# A nanobody against arginyl-tRNA synthetase

Let us begin with a phenylalanine. It sat in a loop of arginyl-tRNA synthetase from Halanaerobacter jeridensis, at an otherwise helical site, and the side chains of a nanobody gathered around its ring. Every structure here was a computer model, and every binding outcome a prediction drawn from those models.

The target, possibly a single domain of the enzyme: MFLTQGQARWVFHTKAITKLESDFIVQAQDLEEVFIINQAEEFATELYKLALKYENLKLKKYAKELQQDLDVFNVEGAKSKVSQFEEIINGLKEK

The starting nanobody: EVQLVESGGGLVQAGGSLRLSCAASGFIFSLAKMTWYRQAPGKEREWVAAINSLGQTAYADSVKGRFTISRDNSKNTVYLQMNSLKPEDTAVYYCNVLLILPGDERVNYWGQGTQVTVSS

This is the structural model for those sequences.
């Protein structure tokens, strides 16, 4: 199947969404049940790498802000951002 | 050439105290977040305590109220004061630094560890 630049961008976003829903959703759910700082840091760092790979500015900003909360031990802010993760993914799906 | 050297481990009776030290070099210590981890035999490495460049601290629930992390920027050293030690605190304790390199790359560096053994 040939992919044009528009189709390549769509396929690129779909692959990113699939990975977010298969791997990262479970991690976010685990962090909501038991928040562990180093696991949250790992989640945010891997998410930031994914955002760079797929050039997604919204996800990049979210991941970076989560990292910043964790860097200063703002646990309340970090927990709040983790609870918003599903909304972030839903916002990345094409409207 | 990041180097982290832990010291101060040993054998201690339950209820006793130990003070661990981590001497650091190869980076700007005053700007770094320093962390203590531990690993007991047959278990995964566990986050214990951290102190950032602002002196803010955080602790695992299992050690809150018993352990105190501190830093001395003039000596490039981070400390872990461990009081009211329990046999379950038995582990190799590792010092860690997270550095943010050019391009927002986050890299962890580890010491070789110091053994803490708490006997009943």
């Amino acid at each position: 199947m040939f992919l044009t630049q528009g189709q390549a961008r769509w396929v690129f976003h779909t692959k990113a969404i699939t990975k977010l829903e298969s791997d990262f959703i479970v991690q976010a759910q685990d962090l909501e049940e038991v928040f562990i700082i180093n696991q949250a840091e790992e989640f945010a760092t891997e998410l930031y790498k994914l955002a760079l790979k797929y050039e997604n500015l919204k996800l990049k900003k979210y991941a970076k802000e989560l990292q910043q909360d964790l860097d200063v031990f703002n646990v309340e802010g970090a927990k709040s951002k983790v609870s918003q993760f599903e909304e972030i993914i839903n916002g990345l799906k094409e409207k | 050439e990041v180097q982290l050297v832990e010291s101060g481990g040993g054998l201690v009776q339950a209820g006793g105290s130990l003070r661990l030290s981590c001497a650091a070099s190869g980076f700007i210590f005053s700007l770094a977040k320093m962390t203590w981890y531990r690993q007991a035999p047959g278990k995964e490495r566990e986050w214990v305590a951290a102190i950032n460049s602002l002196g803010q601290t955080a602790y695992a629930d299992s050690v809150k109220g018993r352990f105190t992390i501190s830093r001395d920027n003039s000596k490039n050293t981070v400390y872990l004061q461990m009081n009211s030690l329990k046999p379950e605190d038995t582990a190799v304790y590792y010092c860690n630094v997270l550095l943010i390199l050019p391009g927002d790359e986050r890299v962890n560096y580890w010491g070789q560890g110091t053994q803490v053994t708490v006997s009943s």

Numbering runs sequentially along each chain, without an antibody scheme. That phenylalanine was the target's F73, and the binder's K33, A50, N52 and A58 lay against it. The binder's framework residue W47 rested on the target's I37 and N38, while in CDR3, D104 and R106 met the helical surface. Each step mutated the best binder design so far and was compared with it.

## Step 1: Q56M and A58M

For Q56M with A58M, the predicted verdict was an equivalent binder. In CDR2, Q56 had only grazed the target's V72 and F73, whereas M56 settled against F73. M58 kept alanine's contact with that ring and reached the target's I37 and V75. Flexible, nonpolar methionine suits such neighbors, yet the extra contact brought no gain, and the starting design stayed.

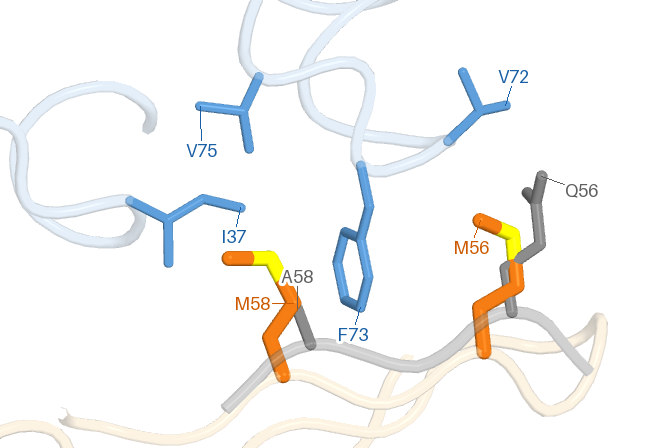
Q56M and A58M beside I37, V72, F73 and V75, with old side chains gray, new ones orange and target residues blue. Here and below, any dashes link polar atoms that lie close in one sampled model; the text counts only contacts that most of the models share.

## Step 2: T57S and L98Q

Against this target, T57S with L98Q was predicted to be favorable. Position 57, in CDR2, merely brushed the target's F73 with or without threonine's methyl group. Position 98, in CDR3, made no lasting contact as leucine or as the more polar glutamine. The contacts did not explain the gain, and both mutations were carried forward.

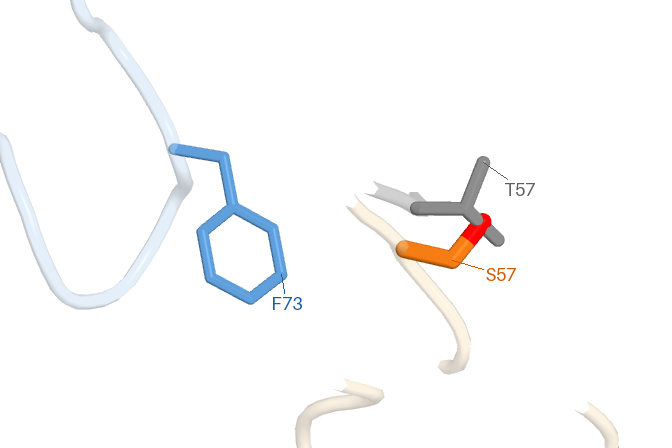
T57S near the target's F73.

## Step 3: D104R

The computed effect of D104R on binding was strongly unfavorable. The aspartate had lain against the target's Y48, hydrogen-bonded to it and formed a salt bridge with K64. With arginine, the complex could not be modeled reliably. A long, positive side chain facing that lysine was a likely cause, and D104 stayed.

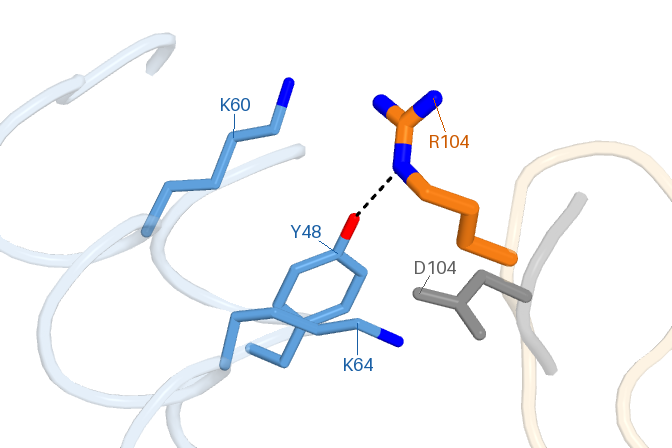
D104R with the target's Y48, K60 and K64.

## Step 4: K33R and Q56N

K33R with Q56N gave a much impaired binder in the prediction. K33, in CDR1, had paired with the target's E41 while leaning on F73, and Q56 by now also lay against that ring. The variant had no dependable placement. Arginine kept the charge but had a broader tip, and asparagine had less reach, so either could have spoiled the fit. Both were discarded.

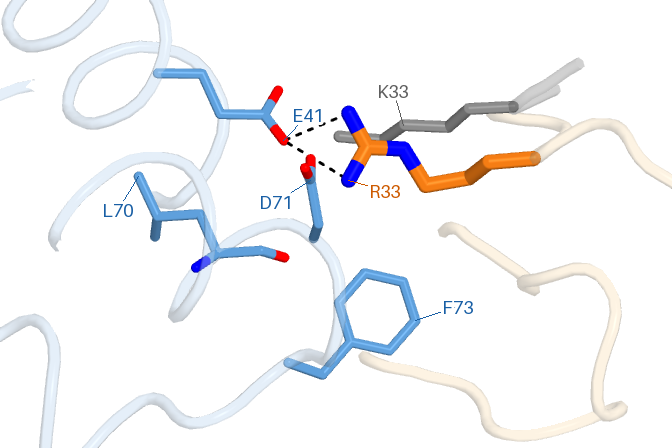
K33R among the target's E41, L70, D71 and F73.

## Step 5: S57G and R106K

S57G with R106K was computed to be highly unfavorable. S57 had hardly touched the target, but R106 had lain along its Q67 and formed a salt bridge with D71, despite the like charge of K64 nearby. No trustworthy complex emerged. Lysine may have missed arginine's reach and flat head, or glycine may have loosened CDR2, and neither was kept.

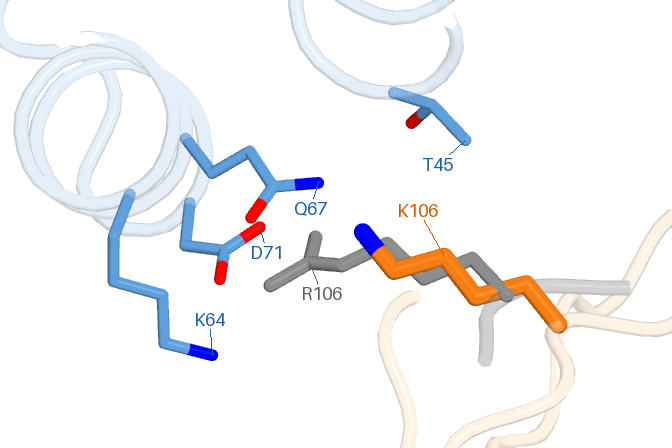
R106K with the target's T45, K64, Q67 and D71.

## Step 6: Q56W and A58W

The expected effect of Q56W with A58W was a large loss of binding. Both original side chains had rested on the target's F73, and the variant's position was uncertain. Aromatic rings can stack well, but a pair of rigid tryptophans probably needed more room than methionines had. The design stayed as it was.

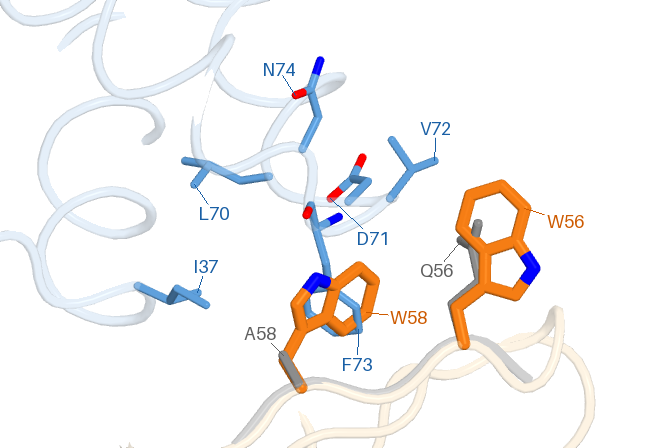
Q56W and A58W laid onto the earlier design's pose, with the target's I37, L70, D71, V72, F73 and N74.

## Step 7: A58L and D104G

For A58L with D104G, the modeled verdict was an equivalent binder. Leucine held on to the target's F73 and added I37. Glycine gave up the hydrogen bond to Y48 and the salt bridge with K64, and only skimmed those residues. Perhaps a gain offset a loss, or perhaps the aspartate was worth less than it looked. Neither mutation was adopted.

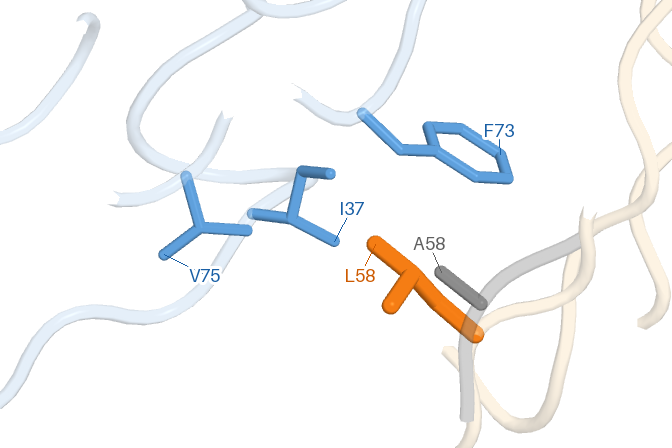
A58L beside the target's I37, F73 and V75.

## Step 8: N52V and Q56F

N52V with Q56F was predicted to be unfavorable. N52, in CDR2, had hydrogen-bonded to the backbone of the target's D71 while touching F73. Valine lay against V72 and F73 but could not make that bond. F56 made less contact with F73 than glutamine had, and the binder's D104 lost its hydrogen bond to Y48. The missing polar contacts plausibly mattered, and the pair was dropped.

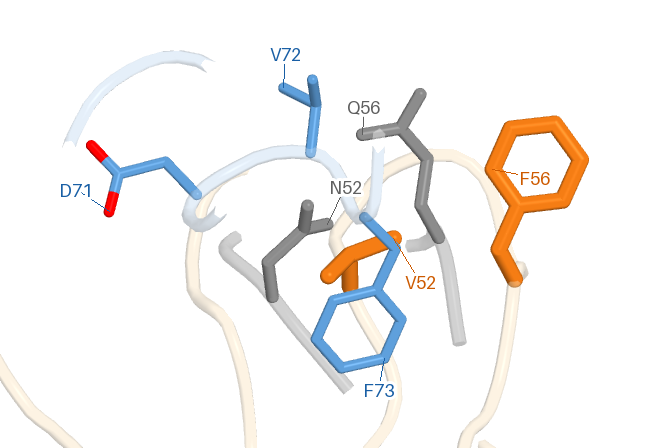
N52V and Q56F with the target's D71, V72 and F73.

## Step 9: S57G and D104L

The computed effect of S57G with D104L was unfavorable, and the binder could not be placed with confidence. Leucine had no way to reproduce aspartate's polar bonds to the target's Y48 and K64. But glycine at 104 had done without them too, so leucine's bulk, or a more flexible CDR2 at position 57, may have been responsible. Neither mutation was retained.

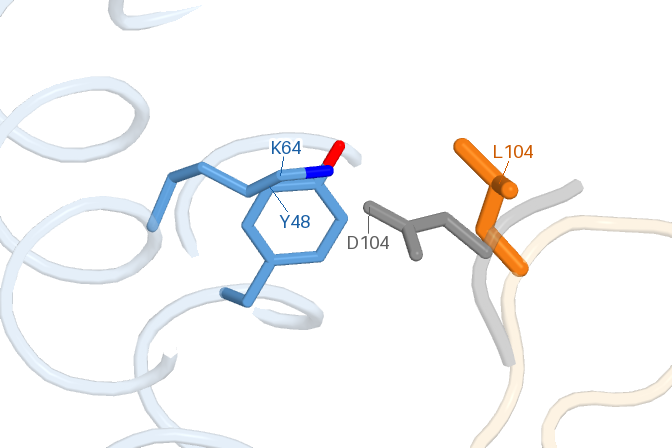
D104L facing the target's Y48 and K64.

## Step 10: A58G

A58G, on its own, gave an impaired binder in the prediction. Without alanine's methyl group, position 58 scarcely reached the target's F73. The binder's R106 also no longer sat close to the like charge of K64, but any relief was evidently too little. That small nonpolar contact, or alanine's stiffer backbone, seemed to matter, and A58 stayed.

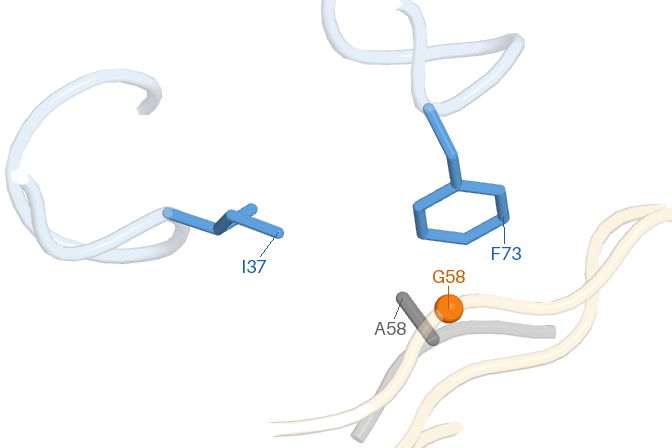
A58G near the target's I37 and F73.

## Step 11: D104N and N108H

D104N with N108H was computed to be strongly favorable. N104 still lay against the target's Y48, but exchanged the hydrogen bond to it and the salt bridge with K64 for a hydrogen bond to Q67. An amide can donate as well as accept hydrogen bonds, which may have suited this spot. Position 108, also in CDR3, made no persistent contact before or after, though an indirect contribution remained possible. Both mutations were carried forward.

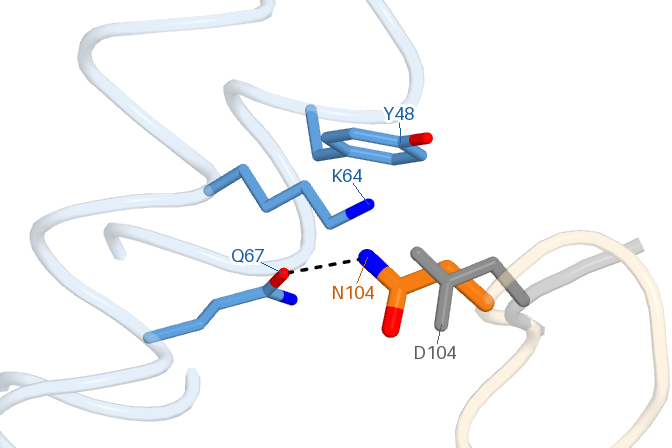
D104N with the target's Y48, K64 and Q67.

## Step 12: A32G

The predicted effect of A32G on binding was favorable. Neither alanine nor glycine at this CDR1 position held a contact with the target, so the position's own contacts offered no explanation. Glycine may have let the backbone adjust beside K33. The mutation joined the best design so far, in which N104 also touched and hydrogen-bonded to the target's K64.

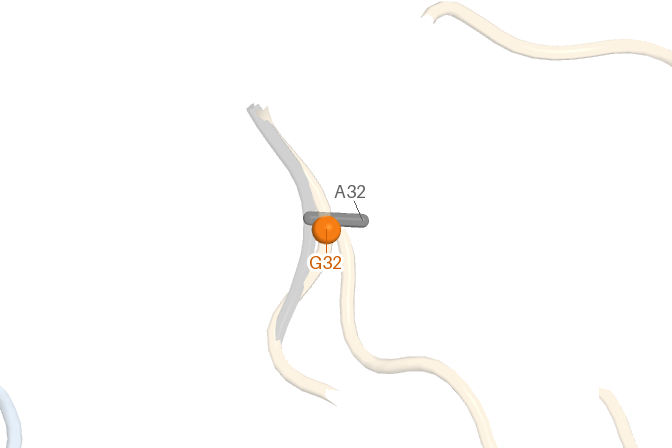
A32G, with no target residue close enough to be drawn.

## Step 13: K33N

For K33N, the modeled verdict was an impaired binder. Short, neutral asparagine lost both the salt bridge with the target's E41 and the contact with F73. The binder's Q98 picked up a hydrogen bond to E41, while N104 no longer rested on K64. Lysine apparently offered a useful combination, a nonpolar stem for the ring and a charged tip for the acid, and it was kept.

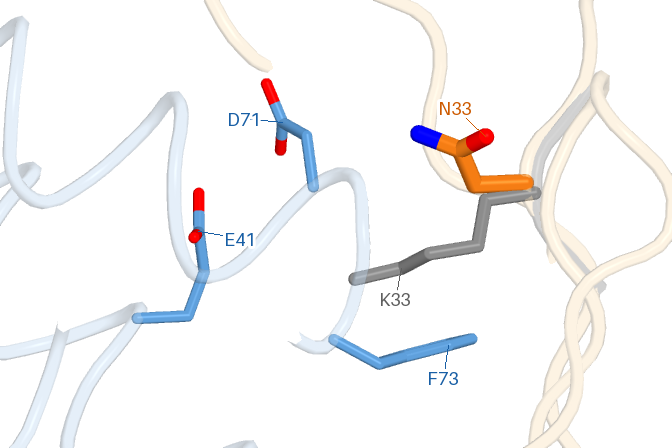
K33N with the target's E41, D71 and F73.

## Step 14: Q98F and N104T

Q98F with N104T was expected to be very unfavorable. Q98 had just brushed the target's D71, while N104 had engaged Y48, K64 and Q67. The variant yielded no reliable complex. Threonine may have been too short to keep the amide's hydrogen bonds, or phenylalanine too bulky beside D71. Both were set aside.

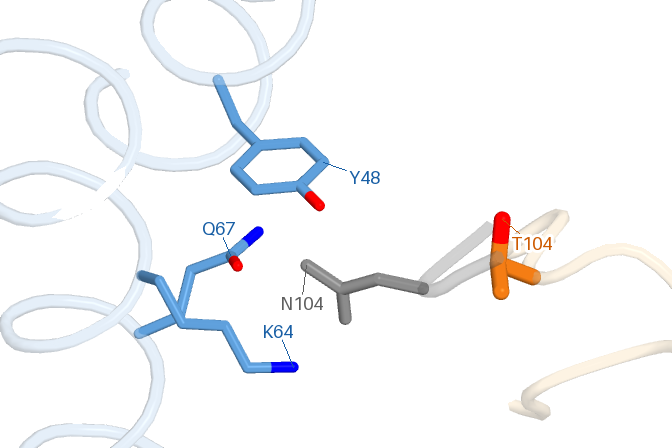
N104T laid onto the earlier design's pose, with the target's Y48, K64 and Q67.

## Step 15: I51F and A58Y

The computed effect of I51F with A58Y was sharply unfavorable. In CDR2, I51 had been at the fringe of the target's F73 and A58 directly against it, and the variant's placement was again doubtful. As with tryptophan, a ring at 58 may have crowded the site, although F51 could also have disturbed the nanobody's own fold. Neither went forward.

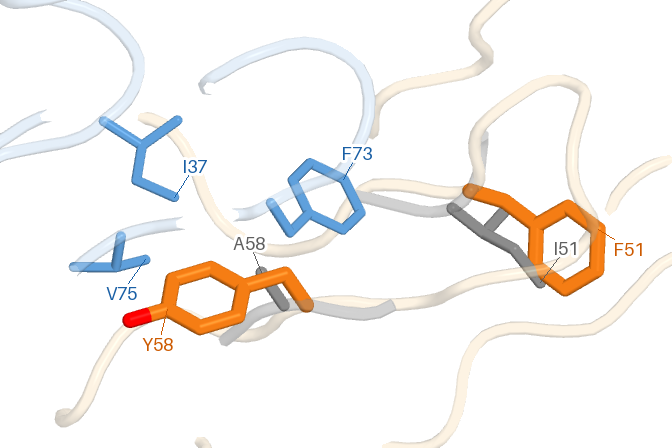
I51F and A58Y near the target's I37, F73 and V75.

## Step 16: S57I and N104D

S57I with N104D gave an impaired binder in the prediction. Isoleucine touched the target's F73 as faintly as serine had. Aspartate regained its salt bridge with K64 but lacked asparagine's contacts with Y48 and Q67. This supported a preference for the amide, without proving it, since position 57 changed too. S57 and N104 stayed.

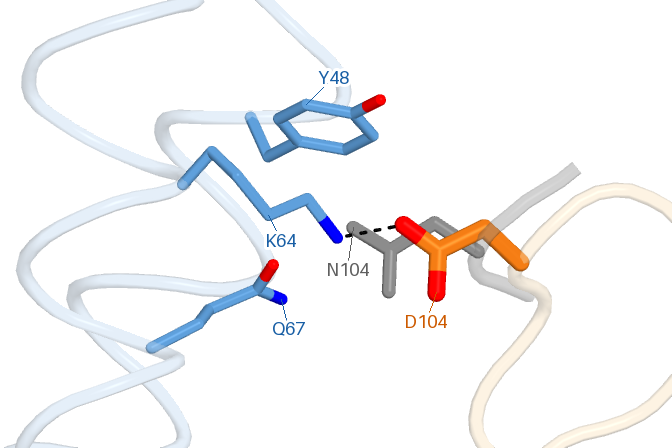
N104D with the target's Y48, K64 and Q67.

## Step 17: N52I and L54D

N52I with L54D was computed to be unfavorable. Like valine, isoleucine stayed on the target's F73 but forfeited the hydrogen bond to the D71 backbone. Further along CDR2, D54 lost leucine's slight touch on V72, and Q56 came away from F73. The missing backbone bond was a plausible cause shared with step 8, and these mutations were dropped.

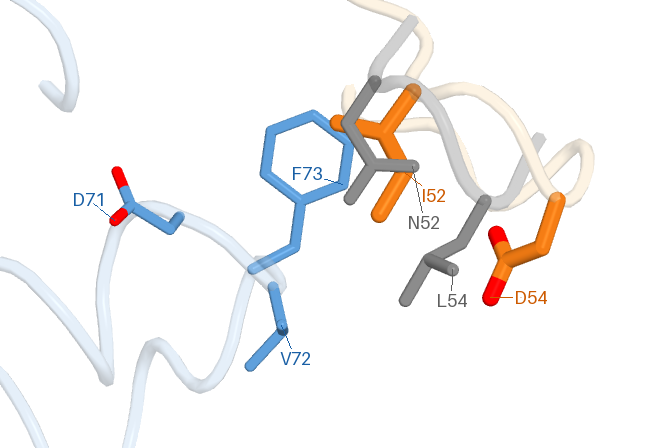
N52I and L54D beside the target's D71, V72 and F73.

## Step 18: K33P and R106M

The predicted effect of K33P with R106M was severely unfavorable, and no credible placement was found. The mutations removed the positive partners of the target's E41 and D71, and proline also constrained the CDR1 backbone. Losing those salt bridges probably contributed, though the blame could not be divided. Both original residues remained.

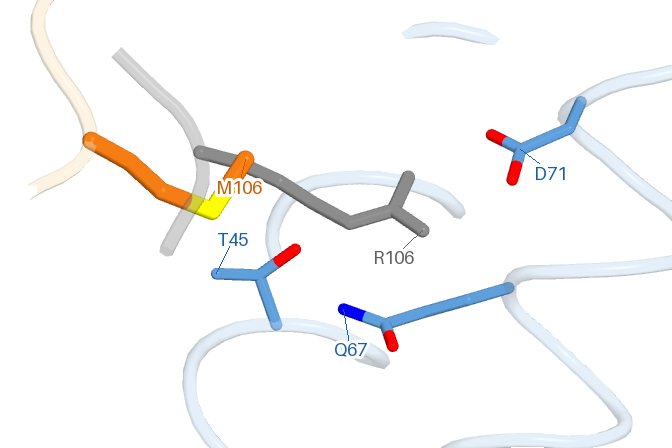
R106M laid onto the earlier design's pose, with the target's T45, Q67 and D71.

## What this target wants from a binder

The best design overall came from step 12 and carried A32G, T57S, L98Q, D104N and N108H. It was predicted to bind far better than the start, with a confidently modeled interface.

Its sequence: EVQLVESGGGLVQAGGSLRLSCAASGFIFSLGKMTWYRQAPGKEREWVAAINSLGQSAYADSVKGRFTISRDNSKNTVYLQMNSLKPEDTAVYYCNVQLILPGNERVHYWGQGTQVTVSS

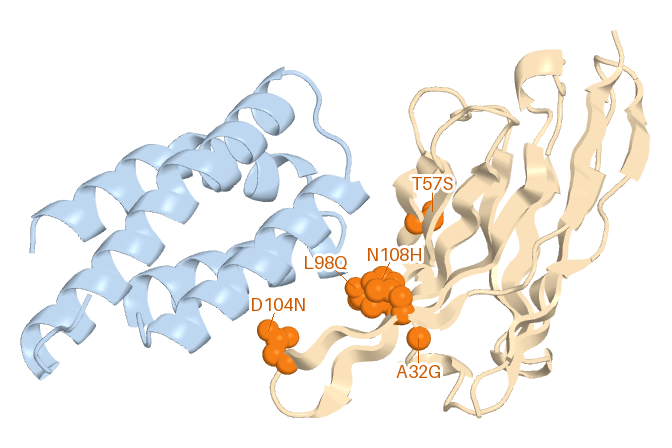
The final complex, with the target pale blue, the binder pale orange and side chains that differ from the start as orange spheres.

So what did the predictions favor? Around the target's F73, they favored a close fit of modest side chains: the binder's A50, N52, Q56 and A58, with W47 nearby on I37 and N38. Asparagine at 52 added a hydrogen bond to the target's backbone that nonpolar replacements could not make. Alanine sufficed at 58, where glycine fared worse and variants with methionine or leucine gained nothing. Every variant with an aromatic ring at 56 or 58 lost ground, although each carried a second mutation.

On the helices, the predictions favored the binder's K33 opposite E41 and R106 opposite D71. Even variants that swapped lysine and arginine fared badly, again alongside other mutations. At 104, the preferred residue appeared to be a neutral asparagine, lying on the target's Y48 and hydrogen-bonding to K64 and Q67, and arginine was the clearest thing to avoid. Finally, they favored glycine at 32, a reminder that a residue can shape predicted binding without any lasting contact with the target.